Designing a Small Protein Binder for Antirestriction Protein

Target, antirestriction protein: MKQTFGQVFNTHPLLETHFYNMADRVSGGDYKGGSWNDSEPSEGVLYAKLNSPQEKIKATNPAAYVETEVSTDAFSIVVNLYFWSDLSFQLTGELKELAIKRFHALRDWAVNEHPDAGDIYQLTD

Starting binder: DEDFERQYERYRDLFRLLIDFFRDDEEAYRELVFIKRIVEDRVDSVKTDEERRDFFSSMDRFFRIFAEDNGDRILRILQ

Modelled complex:
């Protein structure tokens, strides 16, 4: 069954808080807010997409010494990947399984199909 | 703010109680510990009345859903 971010956050409301905190951390504070909408660019590939007047946002991968300015869509994908990765390491059961599934589907599509695949790969490696 | 801190303390105590109660249920335990961390990371940045309302409402909803999902375990232990 396909679950939207709205459905996930309705059943797990504090995960929404975690998602926004992740966006702030990934950007090192450059993220200034906006609305997030479900996006499905390919069947089974789901992410929350940031709708913001910012066209570019800084994103970081401190472990790989990467700090770069990326498109807002690439930033969205990176935040989603970090969010699901964290859930997959911290939780068990159905939510862990969902997190693993969402992470791999999104990352596989993004690094092979997205116009900013290189940036996404560097930020999530 | 004394009212915010008093109300938050009740939730903190509830997390502590439930974490101990579900210590042997790995799924419930990990969820409680993880959500408690999210709450602790957020609490110092909750400033406006709207933010405070949303913060406590989210915790109320979490505990309601948690109790629904784990109520059978609680009932078995009490019996």
């Amino acid at each position: 069954m396909k679950q939207t971010f709205g459905q996930v956050f309705n059943t797990h409301p504090l995960l929404e808080t975690h998602f926004y905190n992740m966006a702030d951390r990934v950007s090192g504070g450059d993220y200034k807010g906006g609305s997030w909408n479900d996006s499905e660019p390919s069947e089974g590939v789901l992410y929350a997409k940031l709708n913001s007047p910012q066209e570019k946002i800084k994103a970081t991968n401190p472990a790989a010494y990467v700090e770069t300015e990326v498109s807002t869509d690439a930033f969205s994908i990176v935040v989603n990947l970090y969010f699901w990765s964290d859930l997959s390491f911290q939780l068990t059961g159905e939510l862990k399984e969902l997190a693993i599934k969402r992470f791999h589907a999104l990352r596989d599509w993004a690094v092979n199909e997205h116009p900013d695949a290189g940036d996404i790969y560097q930020l999530t490696d | 703010d004394e009212d915010f801190e008093r109300q938050y303390e009740r939730y903190r105590d509830l997390f502590r109680l439930l974490i101990d109660f579900f210590r042997d249920d790995e799924e419930a335990y990990r969820e409680l510990v993880f959500i408690k961390r999210i709450v602790e990371d957020r609490v110092d940045s909750v400033k406006t009345d709207e933010e405070r309302r949303d913060f406590f409402s989210s915790m109320d909803r979490f505990f309601r859903i948690f109790a629904e999902d784990n109520g059978d375990r609680i009932l078995r232990i009490l019996q």

All structures and binding effects described here are computer predictions, not laboratory measurements.

Problem 1. Binder F34, on helix 2, rests against target L15, H18, L87, Q90 and L91, while M59, on helix 3, only grazes target L14. What does F34S/M59Y do?

Solution. Predicted binding is greatly reduced, and the binder has no reliable placement. Serine probably leaves a largely hydrophobic patch uncovered, though the bulky tyrosine may also contribute. The starting binder remains the parent sequence.

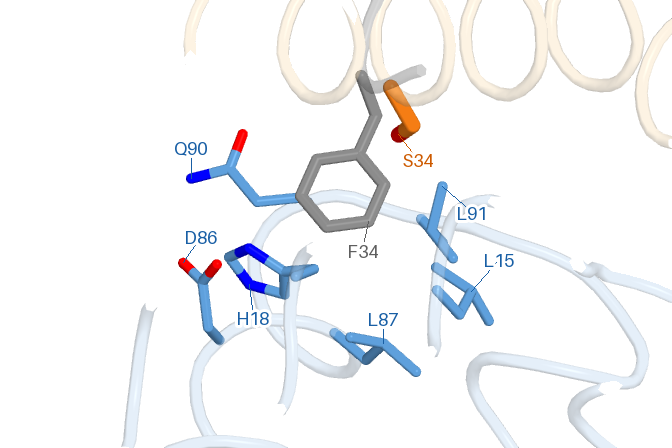
F34S, overlaid on the parent's pose, by target H18, L87 and L91, with the old side chain gray, the new one orange and target residues blue. The close-ups each come from a single predicted structure, whose polar contacts are dashed; the text follows the consensus of the predictions, so the two can differ.

Problem 2. Binder R30, on helix 2, lies against target loop residue T92, and I65, on helix 3, touches target T11 and P13. How does R30Q/I65V fare?

Solution. It ranks far worse, with no dependable binding geometry. Both side chains become shorter, which may loosen separate edges of the interface.

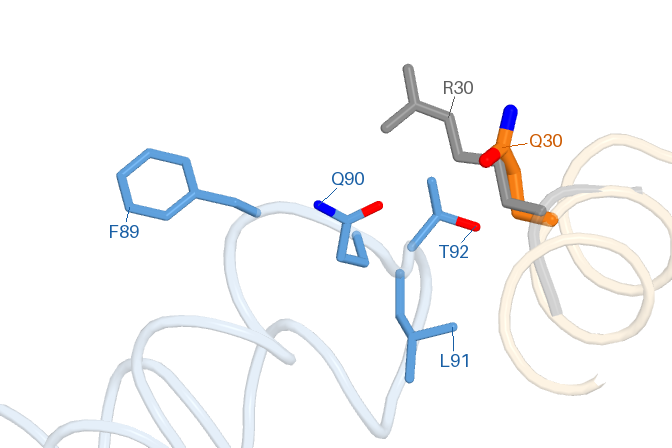
R30Q beside target Q90, L91 and T92.

Problem 3. What happens when R30Q alone changes the arginine next to target T92?

Solution. Predicted affinity decreases, and the pose is uncertain. Arginine's reach or charge seems useful by this loop. The loss is smaller than with R30Q/I65V, suggesting that I65V adds a cost.

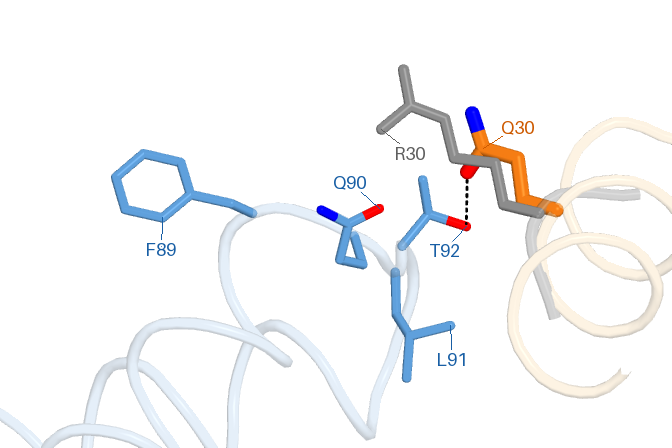
R30Q near target F89 through T92.

Problem 4. Binder R61, on helix 3, hydrogen-bonds to the backbone of target N10 and leans on P13. F34 covers the patch around target L87. What follows from F34W/R61K?

Solution. Predicted binding is much weaker, and no clear docking emerges. Tryptophan may crowd the patch, and lysine may miss the backbone bond, but the effects cannot be separated.

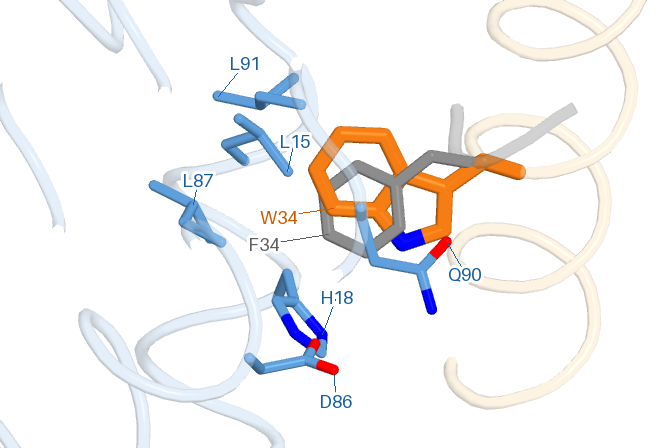
F34W among target L15, H18, L87 and L91.

Problem 5. Binder I35 contacts target L14, next to where F34 meets L15. How does F34Y/I35E compare with the parent sequence?

Solution. The design ranks far worse and cannot be placed with confidence. A hydroxyl and a carboxylate both enter leucine-rich surroundings, where shedding their water is probably costly.

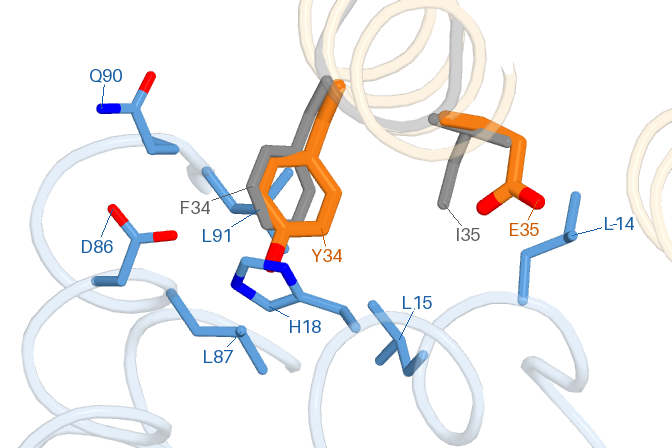
F34Y/I35E, overlaid on the parent's pose, near target L14, L15 and L87.

Problem 6. Binder E27, on helix 2, only brushes target T92, G93 and E94, whereas F34 nestles against L87 and L91. What is the effect of E27R/F34W?

Solution. Predicted affinity decreases sharply, leaving the arrangement unresolved. Both designs containing F34W rank far worse, which points toward tryptophan's bulk without isolating it.

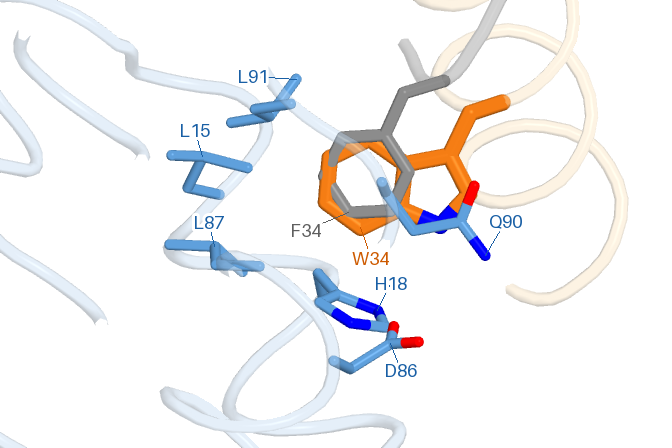
F34W facing target H18, L87 and Q90.

Problem 7. Binder F62, on helix 3, sits against target L14, and R30 against T92. How does R30Q/F62W perform?

Solution. Predicted binding is greatly reduced, with no trustworthy pose. The drop exceeds that of R30Q alone, so the larger ring may fit poorly beside target L14.

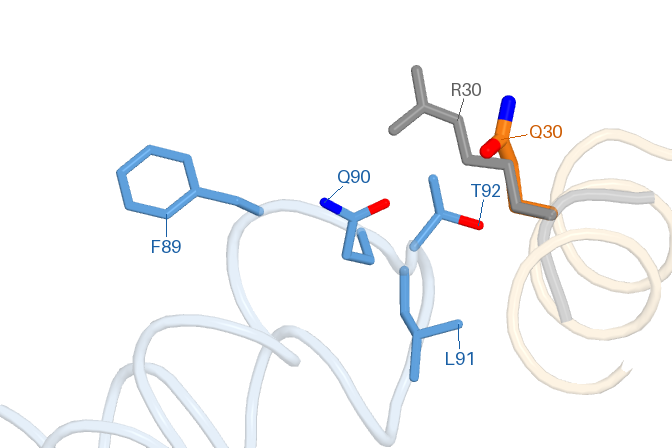
R30Q next to target L91 and T92.

Problem 8. Binder E26, on helix 2, also touches target T92. What does E26H do?

Solution. The design ranks worse, and its placement is doubtful. Histidine replaces a flexible acid with a rigid ring, but the contacts do not explain the loss.

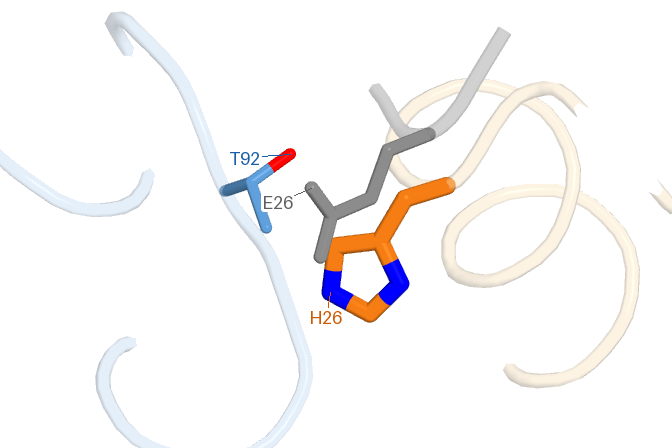
E26H beside target T92.

Problem 9. Binder R37 forms a salt bridge with target D86, one helical turn from F34 and its leucine-lined patch. What comes of F34M/R37S?

Solution. Predicted binding is much weaker, and the complex has no well-defined geometry. Methionine remains hydrophobic, but serine cannot form the salt bridge. Either mutation could be responsible.

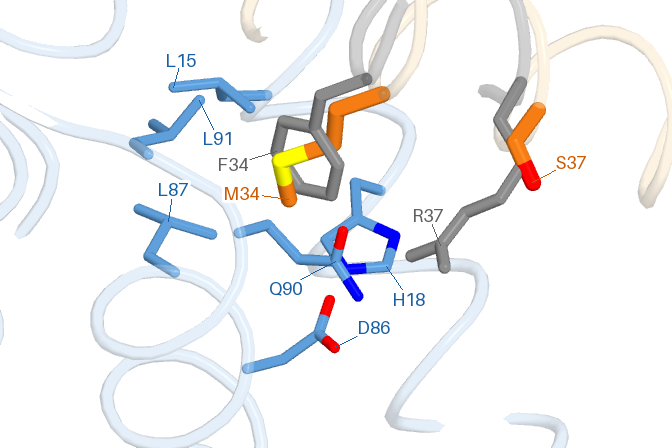
F34M/R37S near target D86, L87 and Q90.

Problem 10. Binder S58, on helix 3, contacts target L14. What is the effect of S58M?

Solution. Predicted affinity increases. M58 touches target P13 as well as L14, so the longer nonpolar chain probably covers hydrophobic surface beyond serine's reach. This design becomes the parent sequence.

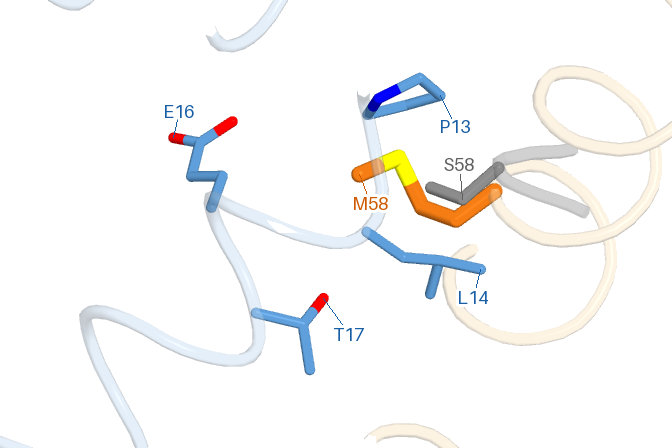
S58M by target P13, L14, E16 and T17.

Problem 11. Binder R61 bonds to the backbone of target N10, and both R61 and I65 now rest on target P13. How does R61Y/I65V fare?

Solution. It ranks far worse, without a credible pose. Tyrosine may be unable to reproduce arginine's bond, and valine offers less surface to the proline. Their shares of the loss are unknown.

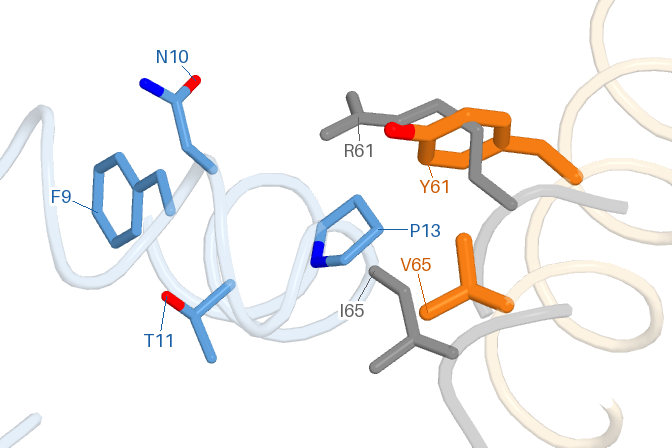
R61Y/I65V near target N10, T11 and P13.

Problem 12. In the parent sequence, D41 on helix 2 makes a salt bridge with target R25. What does D41E change?

Solution. Predicted binding is essentially unchanged. E41 keeps the bridge, suggesting that either acid can reach the arginine. The parent sequence retains D41.

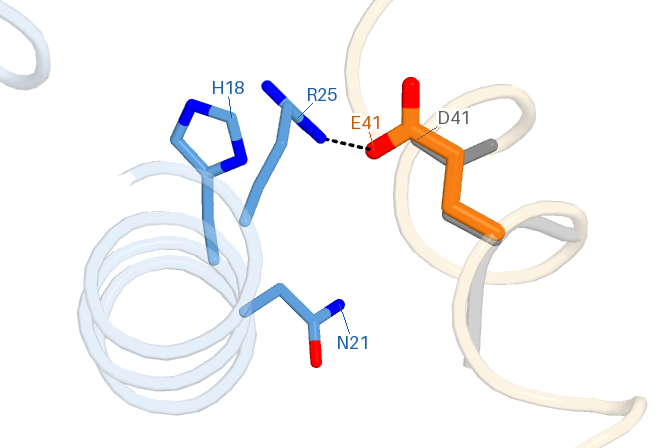
D41E by target N21 and R25.

Problem 13. Binder I38, on helix 2, lies against target T17 and H18, while D41 pairs with R25. What results from I38V/D41E?

Solution. Predicted binding is improved. V38 keeps those contacts and adds a backbone hydrogen bond to target N21. E41 touches N21 while holding R25, and binder R42 gains a hydrogen bond to N21 and a salt bridge with target D24. Since D41E alone is neutral, the smaller valine probably lets the helices settle closer, perhaps helped by glutamate. Both mutations enter the parent sequence.

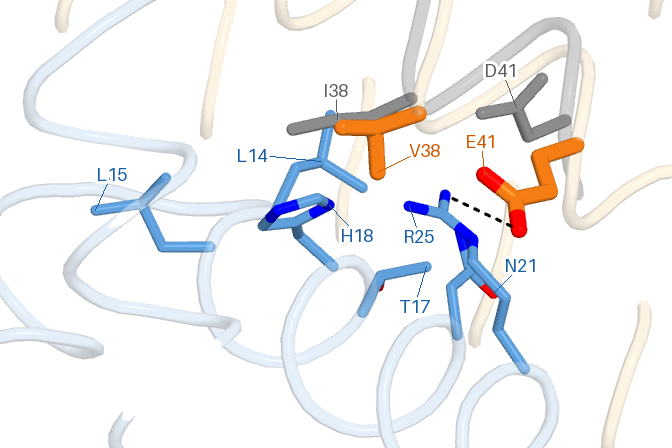
I38V/D41E facing target T17, H18, N21 and R25.

Problem 14. Binder R42 touches target T17, hydrogen-bonds to N21 and pairs with D24. What does R42I do?

Solution. Predicted affinity decreases greatly. I42 keeps only the T17 contact. Binder V38 also loses target T17 and its bond to N21, and E41 slips off N21. Arginine's charged tip appears to hold this whole polar network together.

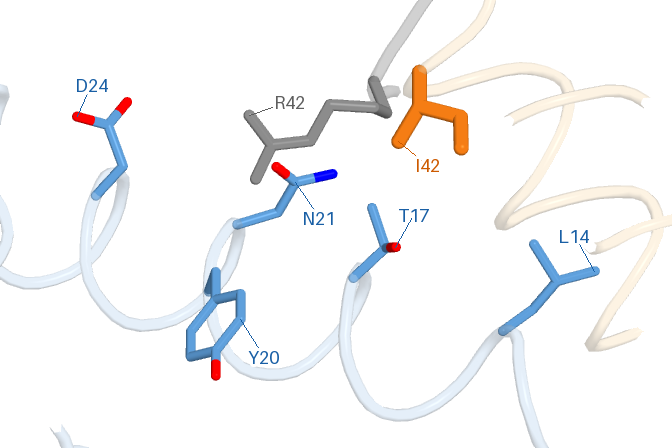
R42I near target T17, N21 and D24.

Problem 15. Binder E41 lies against target N21 and bridges to R25. How does E41L compare?

Solution. Predicted binding is weaker. Leucine forms no salt bridge and scarcely reaches N21, and binder R42 loses its bond to that asparagine. With aspartate and glutamate both tolerated, negative charge seems to matter here.

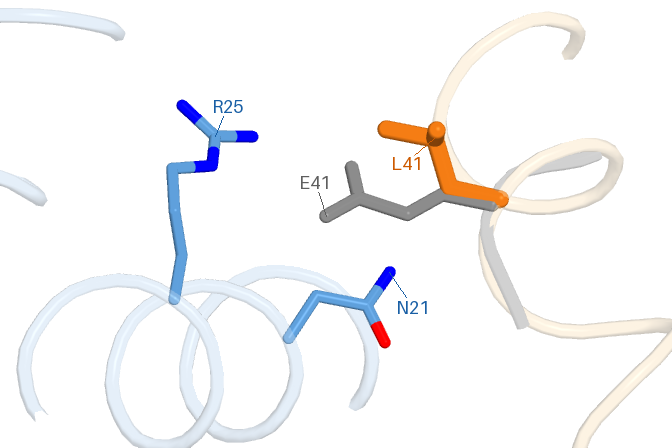
E41L beside target N21 and R25.

Problem 16. Binder R37 pairs with target D86, and V38 touches T17 and H18 while bonding through the backbone to N21. What follows from R37K/V38Q?

Solution. The design ranks far worse. Q38 adds hydrogen bonds to target H18 and N21, binder R42 reaches target Y20, and binder M59 meets target L14. However, K37 has no lasting partner, Q38 leaves T17, and binder E26 and F34 lose target T92 and L15, respectively. The binder seems to shift, and the new bonds evidently do not make up for the lost salt bridge and packing.

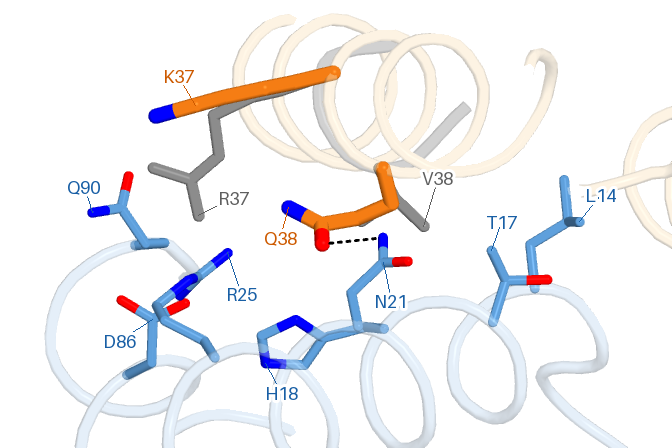
R37K/V38Q near target H18, N21 and D86.

Problem 17. Binder I35 contacts target L14, while S45, farther along helix 2, has no stable target partner. What is the effect of I35M/S45K?

Solution. Predicted binding is much stronger. M35 spans target L14 and L15, and K45 forms a salt bridge with target D24. Binder M58 gains target E16, while F34 gives up L15. Wider hydrophobic coverage and the added charge pair are both plausible causes, and neither is tested alone. This design becomes the parent sequence.

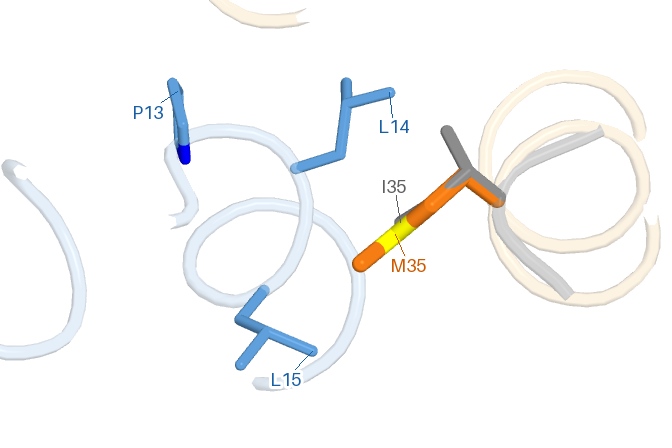
I35M by target P13, L14 and L15.

Problem 18. Binder F34 now rests on target H18, L87, Q90 and L91. What does F34L do?

Solution. Predicted affinity is about the same. L34 keeps only Q90 and L91, while binder R30 gains target L91. An aromatic ring is apparently dispensable in this sequence, perhaps because leucine remains hydrophobic and M35 covers L15. The parent sequence keeps F34.

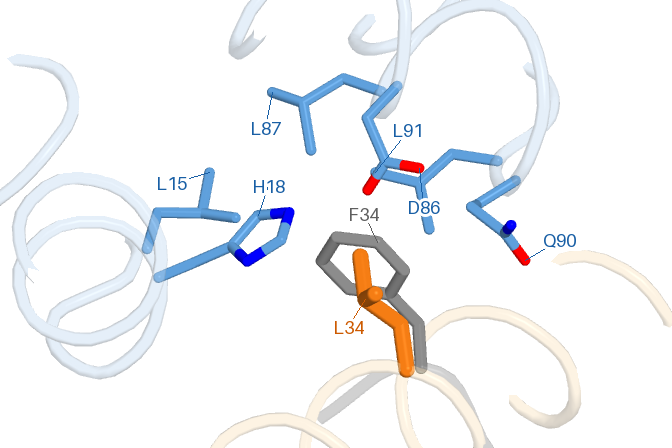
F34L among target H18, L87, Q90 and L91.

The best design carries I35M/I38V/D41E/S45K/S58M. It ranks far better than the starting binder, and its interface is predicted with confidence.

Final binder: DEDFERQYERYRDLFRLLIDFFRDDEEAYRELVFMKRVVEERVDKVKTDEERRDFFSMMDRFFRIFAEDNGDRILRILQ

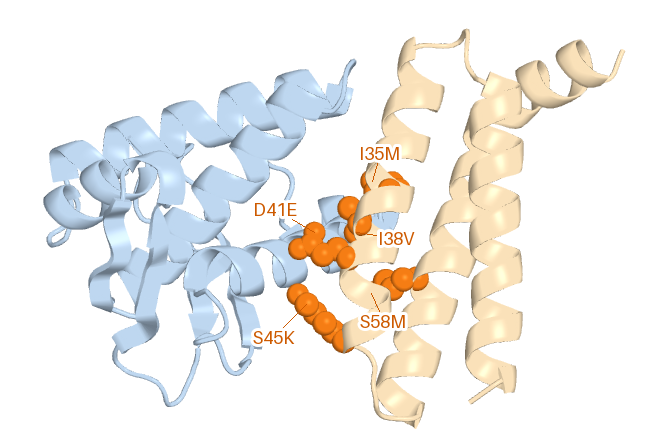
The final complex, with the target pale blue, the binder pale orange and side chains that differ from the start as orange spheres.

The predictions favor hydrophobic cover over target P13, L14 and L15, supplied by binder M35, V39, M58, F62 and I65, with R61 also resting on P13. Position 34 suits phenylalanine or, in the final sequence, leucine against target Q90 and L91. At position 38, a compact valine appears to fit well against target T17 and H18.

Around target N21, D24 and R25, the predictions favor complementary polar groups: an acid at binder position 41, arginine at 42 and probably lysine at 45. They also support keeping binder E26 and R30 beside target T92 and, less certainly, R37 near target D86.

The clearest changes to avoid are hydrophobic replacements at 41 and 42, along with E26H and R30Q. On evidence from paired mutations only, the predictions also disfavor tryptophan at 34 or 62, polar groups at 34, 35 or 38, replacing R61, and shortening I65.